The target is an (S)-ureidoglycine aminohydrolase cupin domain-containing protein from Microbacteriaceae.

Target sequence: MTAVEGLDPVVALAVDVPLDAVQVDDVLDGEPATGTVVLGEFDGREYGVWEITPGAMSDVENDEFFVVVAGAGSVEFLDDEVVVHLVPGSVMTLSAGARTIWTVTQTLRKVWMAT

Starting nanobody, numbered sequentially along the chain: QVQLVESGGGPVEAGGSLRLSCAASGRDLDDLTMAWFRQAPGKEREFLSVLTPDIPRPSIADSVKGRFTMSRDPAKITVYLQMNGLKPEDTAVYYCAAMPPGELVRYKDPNRYDDWGQGTQVTVSS

A model of the two together, with the target as the first chain:
Amino acid sequence: MTAVEGLDPVVALAVDVPLDAVQVDDVLDGEPATGTVVLGEFDGREYGVWEITPGAMSDVENDEFFVVVAGAGSVEFLDDEVVVHLVPGSVMTLSAGARTIWTVTQTLRKVWMAT
Amino acid sequence: QVQLVESGGGPVEAGGSLRLSCAASGRDLDDLTMAWFRQAPGKEREFLSVLTPDIPRPSIADSVKGRFTMSRDPAKITVYLQMNGLKPEDTAVYYCAAMPPGELVRYKDPNRYDDWGQGTQVTVSS
């Protein structure tokens, strides 16, 4: 059973997120691991939970909206030449193709929706 | 507000190395964005490098990547700019600067930095 009417809430912090080590070519520091779980769709857009453990990694983003629900870290947006500091409660969007470096100090979990 | 003092500048031959220091007045620098800029004669102030809180790796300007790097001492009251392979075009006054904590850091914009050192002269001869 994969269909949900939107009446079965999920506790984002209680979701089990299987983690895999970040590919060595993308690691800048430590031994970060990441994972994602798709929880469902809303209006044709997937949403779920993503988690990353301490360390640093490079990434290329997809279009998405997210809310940080746990942890701490920063994201450098290489093309925009800015750093964004993230805490629980941080809300922002990512644009497809953005080149980023995530530096995580406390295991960070975000709720995301593809846009 | 923090008071910053640069040191370590001076004359150096092309191909040489220098290490610049920037010390704060009795203040811990670990929650500040710290950057190095330079200003060559007749030119505008140029971003070189930055260390932001919680990120141990500096962001380095493309123009000096591979030759310059930035670090913070363990006591967190001094930042350094290590300059290798110096060229005559590196001749400039070098400044350190500090930006207060914030959720968004536009680190290349000199107008975002509240506190600046007096500068230290680096002169590279051929």

All structures and effects on binding described here are computed, not measured.

The first round makes the edit I55T in the binder's CDR2, where Ile55 rests against the target's Ser74, Val83 and Thr103. The variant is a far poorer predicted binder, and the starting sequence remains the working design. No reliable bound arrangement emerges. Threonine keeps isoleucine's branched shape but is shorter and more polar, so it probably covers this patch of strands less well.

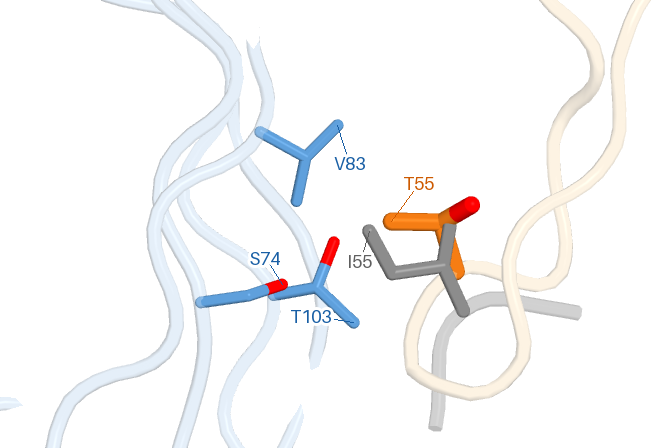
I55T beside the target's Ser74, Val83 and Thr103, with the old side chain in gray, the new one in orange and target residues in blue. Dashes in these pictures mark polar contacts in a single prediction; the text follows the consensus of the predictions, so the two can differ.

Round 2 turns to CDR3 with Y107H. The binder's Tyr107 hydrogen-bonds to the target's Glu76 and lies against Glu81, Val82 and Val83. Computed binding goes down sharply, and tyrosine stays. The model cannot place this variant on the target with confidence. Histidine is also aromatic and can donate a hydrogen bond, but it may be too short to reach Glu76 while covering the neighboring strand.

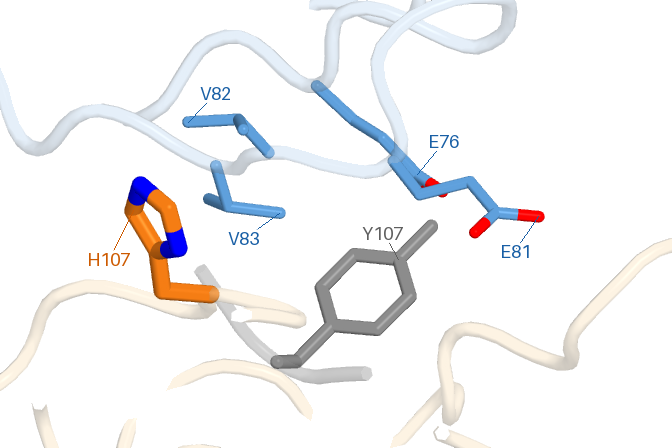
Y107H with the target's Glu76, Glu81, Val82 and Val83.

In round 3, R57H replaces a CDR2 arginine that leans on the target's Leu28 and hydrogen-bonds to its Thr103. This comes out far behind in the prediction and is dropped. His57 only grazes Leu28, the hydrogen bond is gone, and the binder's Ile55 loses touch with Ser74. A small, polar ring seems to offer too little surface to make up for arginine's reach.

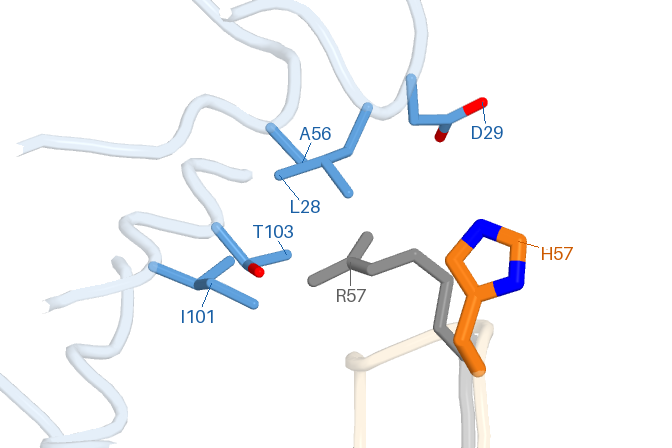
R57H among the target's Leu28, Asp29, Ala56, Ile101 and Thr103.

Round 4 tries K108M in CDR3, where Lys108 lies along the target's Glu81 and forms a salt bridge with it. Predicted binding is essentially unchanged, so the working design keeps its lysine. Methionine still touches Glu81 but has no charge to pair with it. The salt bridge apparently adds little, as is common when water can compete for both charges.

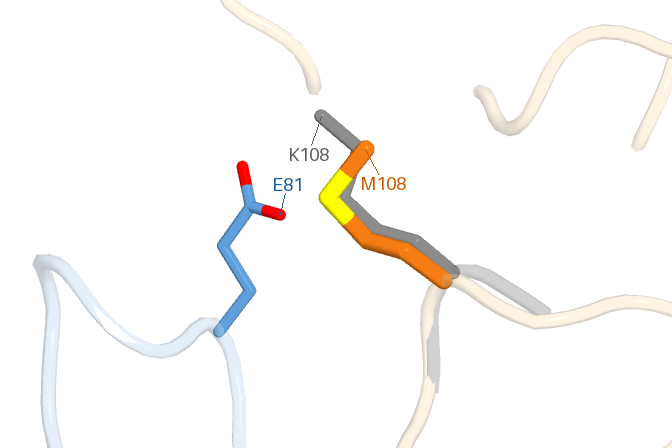
K108M next to the target's Glu81.

With I55S, round 5 returns to the binder isoleucine that meets Ser74, Val83 and Thr103 of the target. The edit is expected to reduce affinity greatly and is not kept. As with threonine, the complex becomes uncertain. Both replacements trade hydrocarbon for a hydroxyl, which suggests that the position needs nonpolar bulk.

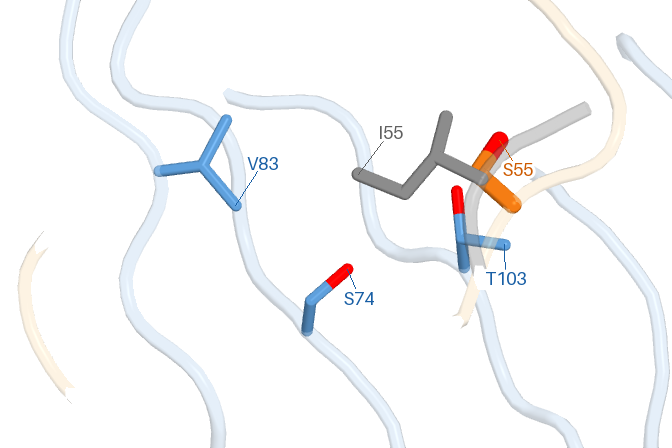
I55S with the target's Ser74, Val83 and Thr103.

Round 6 is Y107S, at the tyrosine that bonds to the target's Glu76 and covers Glu81 through Val83. It is computed to be strongly unfavorable, and the working design stands. The prediction offers no trustworthy binding position. Serine retains a hydroxyl, but without the ring it probably can neither bring that group to Glu76 nor cover the valines.

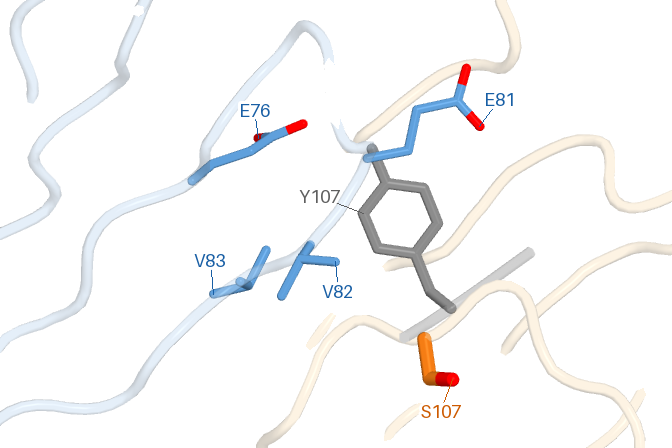
Y107S with the target's Glu76, Glu81, Val82 and Val83.

The edit in round 7 is L104Y, at a CDR3 leucine that sits against the target's Val82. Computed binding falls steeply, so leucine is retained. There is no dependable complex from which to read new contacts. A long, rigid ring with a polar tip may fit poorly where leucine makes a compact nonpolar contact, though a single substitution cannot establish that.

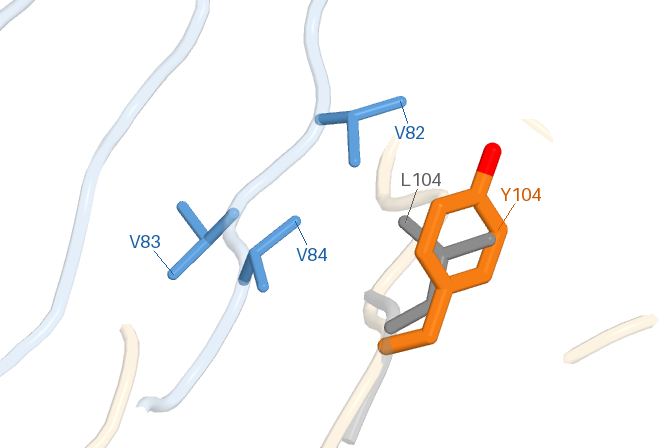
L104Y beside the target's Val82, Val83 and Val84.

Round 8 makes S59H in CDR2, where Ser59 hydrogen-bonds to the target's Glu76. The variant comes out about level in the prediction and is not adopted. His59 makes no lasting contact with the target, and the binder's Thr52 loses its contact with Val83. Since these losses carry no evident cost, both interactions look dispensable in this design.

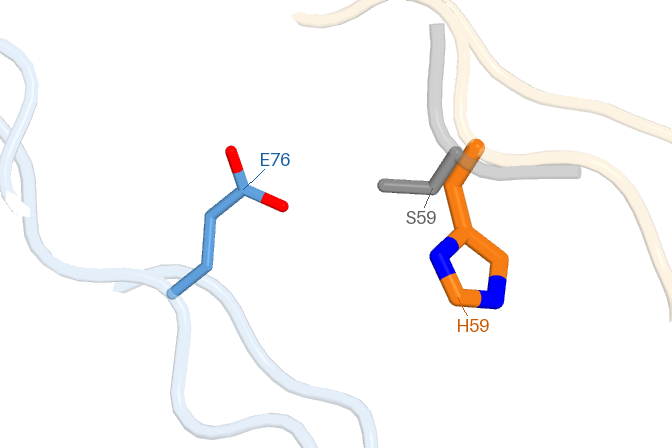
S59H near the target's Glu76.

Round 9 combines two edits, R57F/K108F. The binder's Arg57 touches the target's Leu28 and bonds to its Thr103, while Lys108 pairs with Glu81. The result is a better predicted binder and becomes the working design. Phe57 gives up the hydrogen bond but nestles against the target's Leu28, Ala56 and Ile101, and Phe108 touches Glu81 without a salt bridge. Elsewhere, the binder's Pro56 gains contact with Asp29, and Tyr107 gains a backbone-to-backbone hydrogen bond with Glu81. The contacts of Thr52 with Val83 and of Ile55 with Ser74 disappear. A nonpolar ring among three nonpolar side chains is a plausible source of the gain, but neither edit is tested alone, so neither can take the credit.

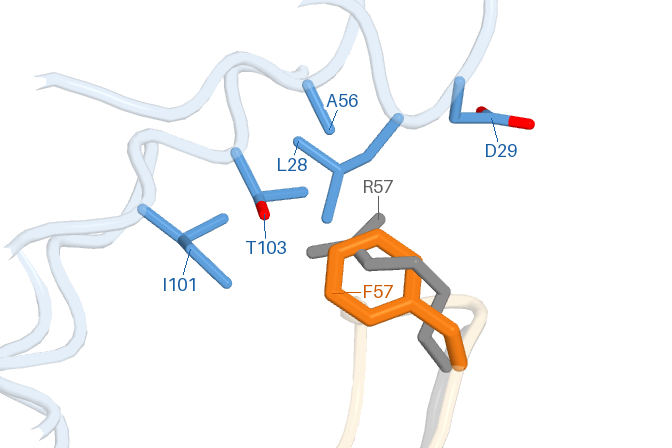
R57F among the target's Leu28, Asp29, Ala56, Ile101 and Thr103.

Round 10 tests Y107I. In the working design, Tyr107 lies against the target's Glu76, Glu81, Val82 and Val83, and hydrogen-bonds to Glu76 and to the backbone of Glu81. The variant falls far behind in the prediction and is discarded. It has no well-defined placement on the target. Isoleucine is nonpolar enough for the valines but lacks both the flat ring and the hydroxyl, so hydrophobicity alone seems insufficient.

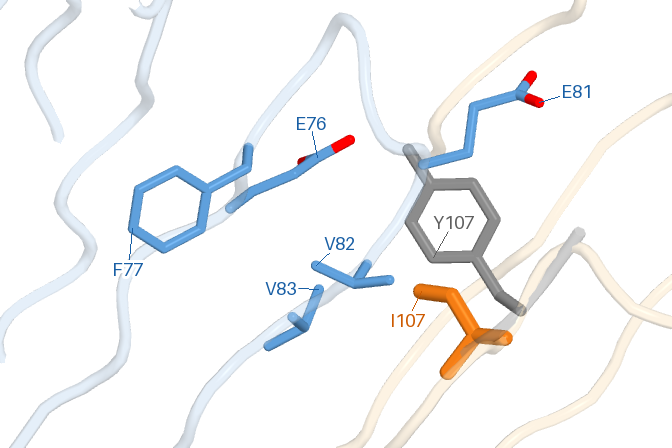
Y107I laid onto the earlier design's pose, with the target's Glu76, Phe77, Glu81, Val82 and Val83.

In round 11 the edit is E103V, at a CDR3 glutamate whose backbone hydrogen-bonds to the backbone of the target's His85. Computed binding goes up, and the edit joins the working design. The binder's Val103 makes the same bond and nothing new, so the contacts do not explain the gain. Valine favors an extended backbone, which could help CDR3 pair with the target strand. Removing a negative charge near an acidic target might also help.

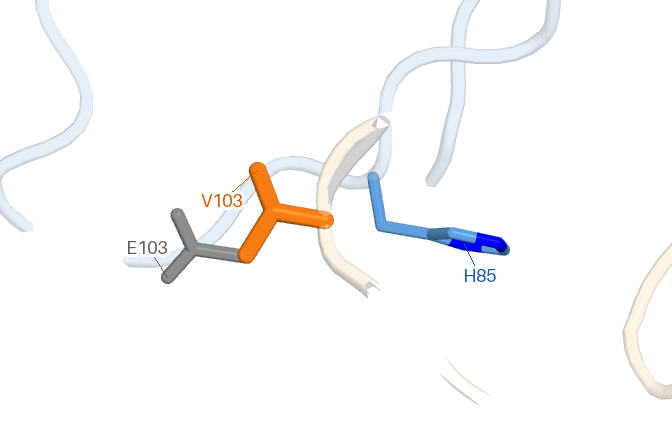
E103V beside the target's His85.

Round 12 makes V105I nearby in CDR3, where the binder's Val105 shares a backbone hydrogen bond with the target's Val83. The edit is computed to be roughly neutral, and valine stays. Ile105 preserves the bond and adds no contact. Both side chains branch close to the backbone and suit a strand, which may be all that is needed here.

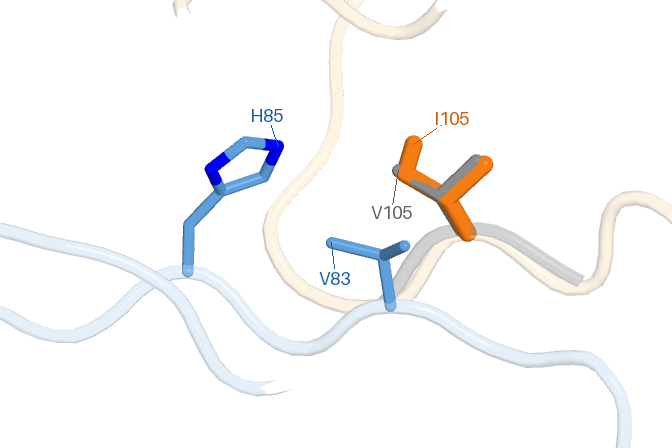
V105I with the target's Val83 and His85.

Round 13 changes CDR2 in two places with F57V/S59Y. Phe57 touches the target's Leu28, Ala56 and Ile101, and Ser59 bonds to Glu76. Together the edits are expected to reduce affinity severely, and neither is carried forward. The model finds no convincing complex. Valine may be too short to span the nonpolar patch, or tyrosine too large for the space near Glu76, and the pair cannot separate these explanations.

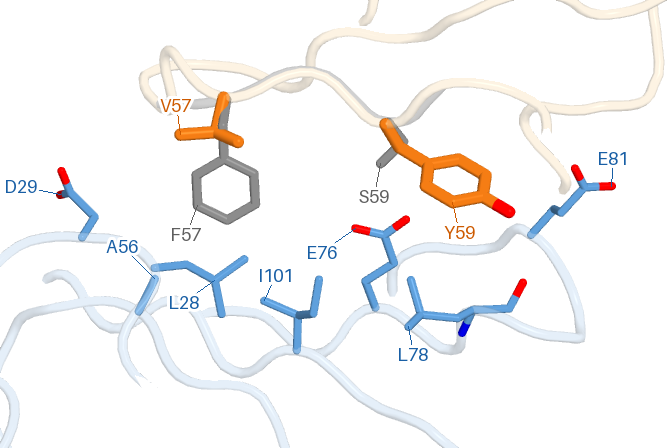
F57V/S59Y laid onto the earlier design's pose, with target residues including Leu28, Ala56, Glu76 and Ile101.

Round 14 applies S59Q/Y107F to the two binder residues that hydrogen-bond to the target's Glu76, the tyrosine also covering Glu81 through Val83. This is a much poorer predicted binder and is set aside. How it would sit on the target is unresolved. Phenylalanine keeps the ring but removes the hydroxyl, a reasonable suspect given that Ser59's bond was lost without penalty in round 8. Glutamine could be disruptive in its own right, however, so the hydroxyl's importance remains an inference.

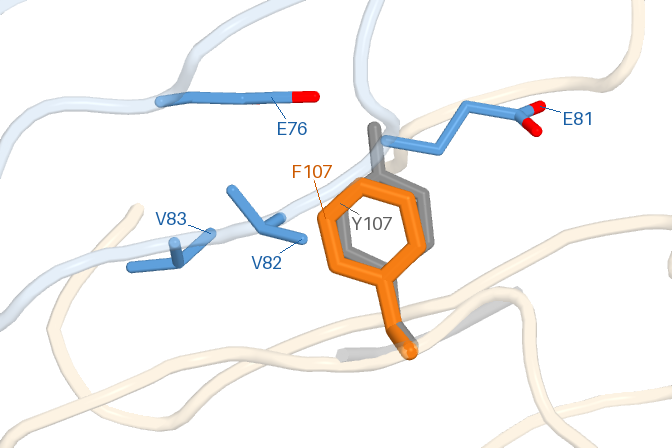
Y107F laid onto the earlier design's pose, with the target's Glu76, Glu81, Val82 and Val83.

Y107N follows in round 15, again replacing the tyrosine that links the target's Glu76 to the strand at Glu81 through Val83. The prediction puts it well behind the working design, which is left as it is. No credible docking emerges. Asparagine can donate a hydrogen bond but is short and offers little nonpolar surface. Taken together, the substitutions here suggest a need for tyrosine's combination of length, flat ring and polar tip.

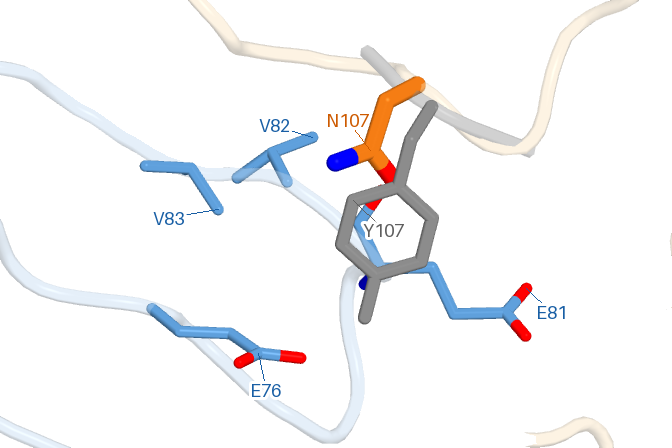
Y107N laid onto the earlier design's pose, with the target's Glu76, Glu81, Val82 and Val83.

Round 16 makes P56S in CDR2, where the binder's Pro56 rests against the target's Asp29. Computed binding goes down, and proline is kept. Ser56 forms a hydrogen bond to Asp29, and Phe108 picks up a contact with Val82, so the new contacts alone would not suggest a loss. Proline's rigidity may hold its neighbors Ile55 and Phe57 in position, which could be worth more than a hydrogen bond to a loop residue.

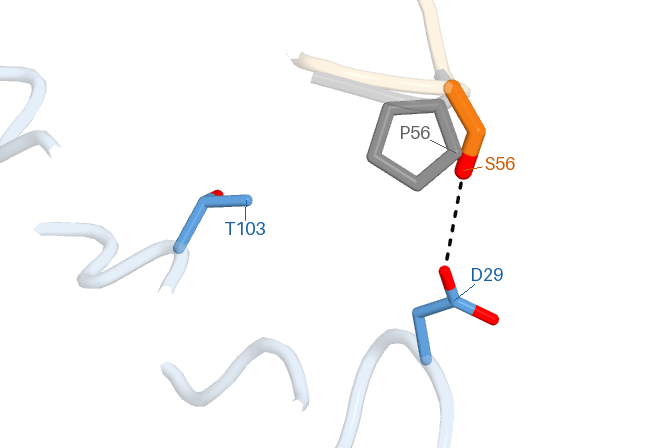
P56S with the target's Asp29 and Thr103.

Round 17 pairs F57L/F108L. The binder's Phe57 meets the target's Leu28, Ala56 and Ile101, and Phe108 lies against Glu81. The combination is computed to be highly unfavorable and is not taken forward. Leu108 still touches Glu81, but Leu57 has no persistent contact with the target. Tyr107 also loses its close packing with Glu76 and its backbone bond to Glu81. The vacated patch points toward position 57, where leucine may lack the ring's reach, although a contribution from Leu108 cannot be excluded.

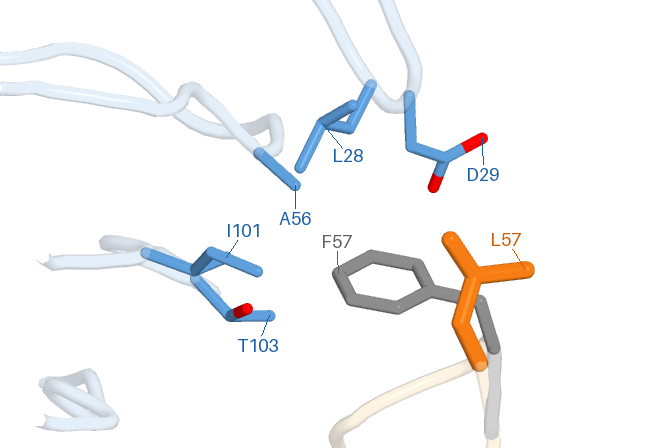
F57L among the target's Leu28, Asp29, Ala56, Ile101 and Thr103.

Round 18 makes F108A, at the CDR3 phenylalanine that touches the target's Glu81. The edit is expected to enhance affinity and enters the working design. Ala108 still touches Glu81, and the contacts give no clear reason for the improvement. Together with the neutral K108M, the result suggests that this position needs neither charge nor bulk, and the ring may have been an awkward neighbor for the glutamate.

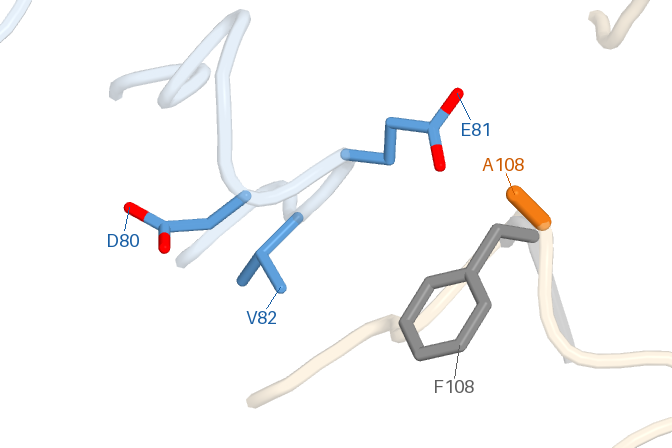
F108A beside the target's Asp80, Glu81 and Val82.

The best design overall carries R57F/E103V/K108A relative to the start. It is a far better predicted binder than the starting nanobody, and its interface is modelled with confidence.

Final sequence: QVQLVESGGGPVEAGGSLRLSCAASGRDLDDLTMAWFRQAPGKEREFLSVLTPDIPFPSIADSVKGRFTMSRDPAKITVYLQMNGLKPEDTAVYYCAAMPPGVLVRYADPNRYDDWGQGTQVTVSS

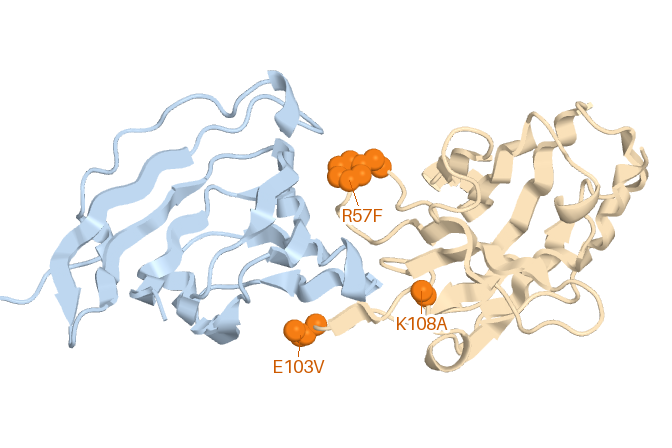
The whole final complex, with the target in pale blue, the binder in pale orange and the side chains that differ from the start as orange spheres.

Against this target, the predictions favor a CDR3 that runs along the strand from Glu81 to His85, with backbone hydrogen bonds from binder positions 103, 105 and 107. Tyr107 appears central, covering that strand while bonding to the target's Glu76, and every variant lacking it comes out far behind. Around it, the binder does best with valine in place of glutamate at 103, leucine at 104 against the target's Val82, and valine or isoleucine at 105. Alanine is enough at 108, where the salt bridge to Glu81 looks unnecessary.

In CDR2, the predictions favor nonpolar Ile55 against the target's Val83 and Thr103, and a rigid Pro56 beside Asp29. They also favor Phe57 over the target's Leu28, Ala56 and Ile101, though the evidence for that ring comes from paired edits. Ser59 can give way to histidine, but glutamine and tyrosine appear there only in unfavorable pairs. The changes to avoid are small polar residues at 55, serine at 56, histidine and probably shorter aliphatic side chains at 57, tyrosine at 104, and replacement of Tyr107.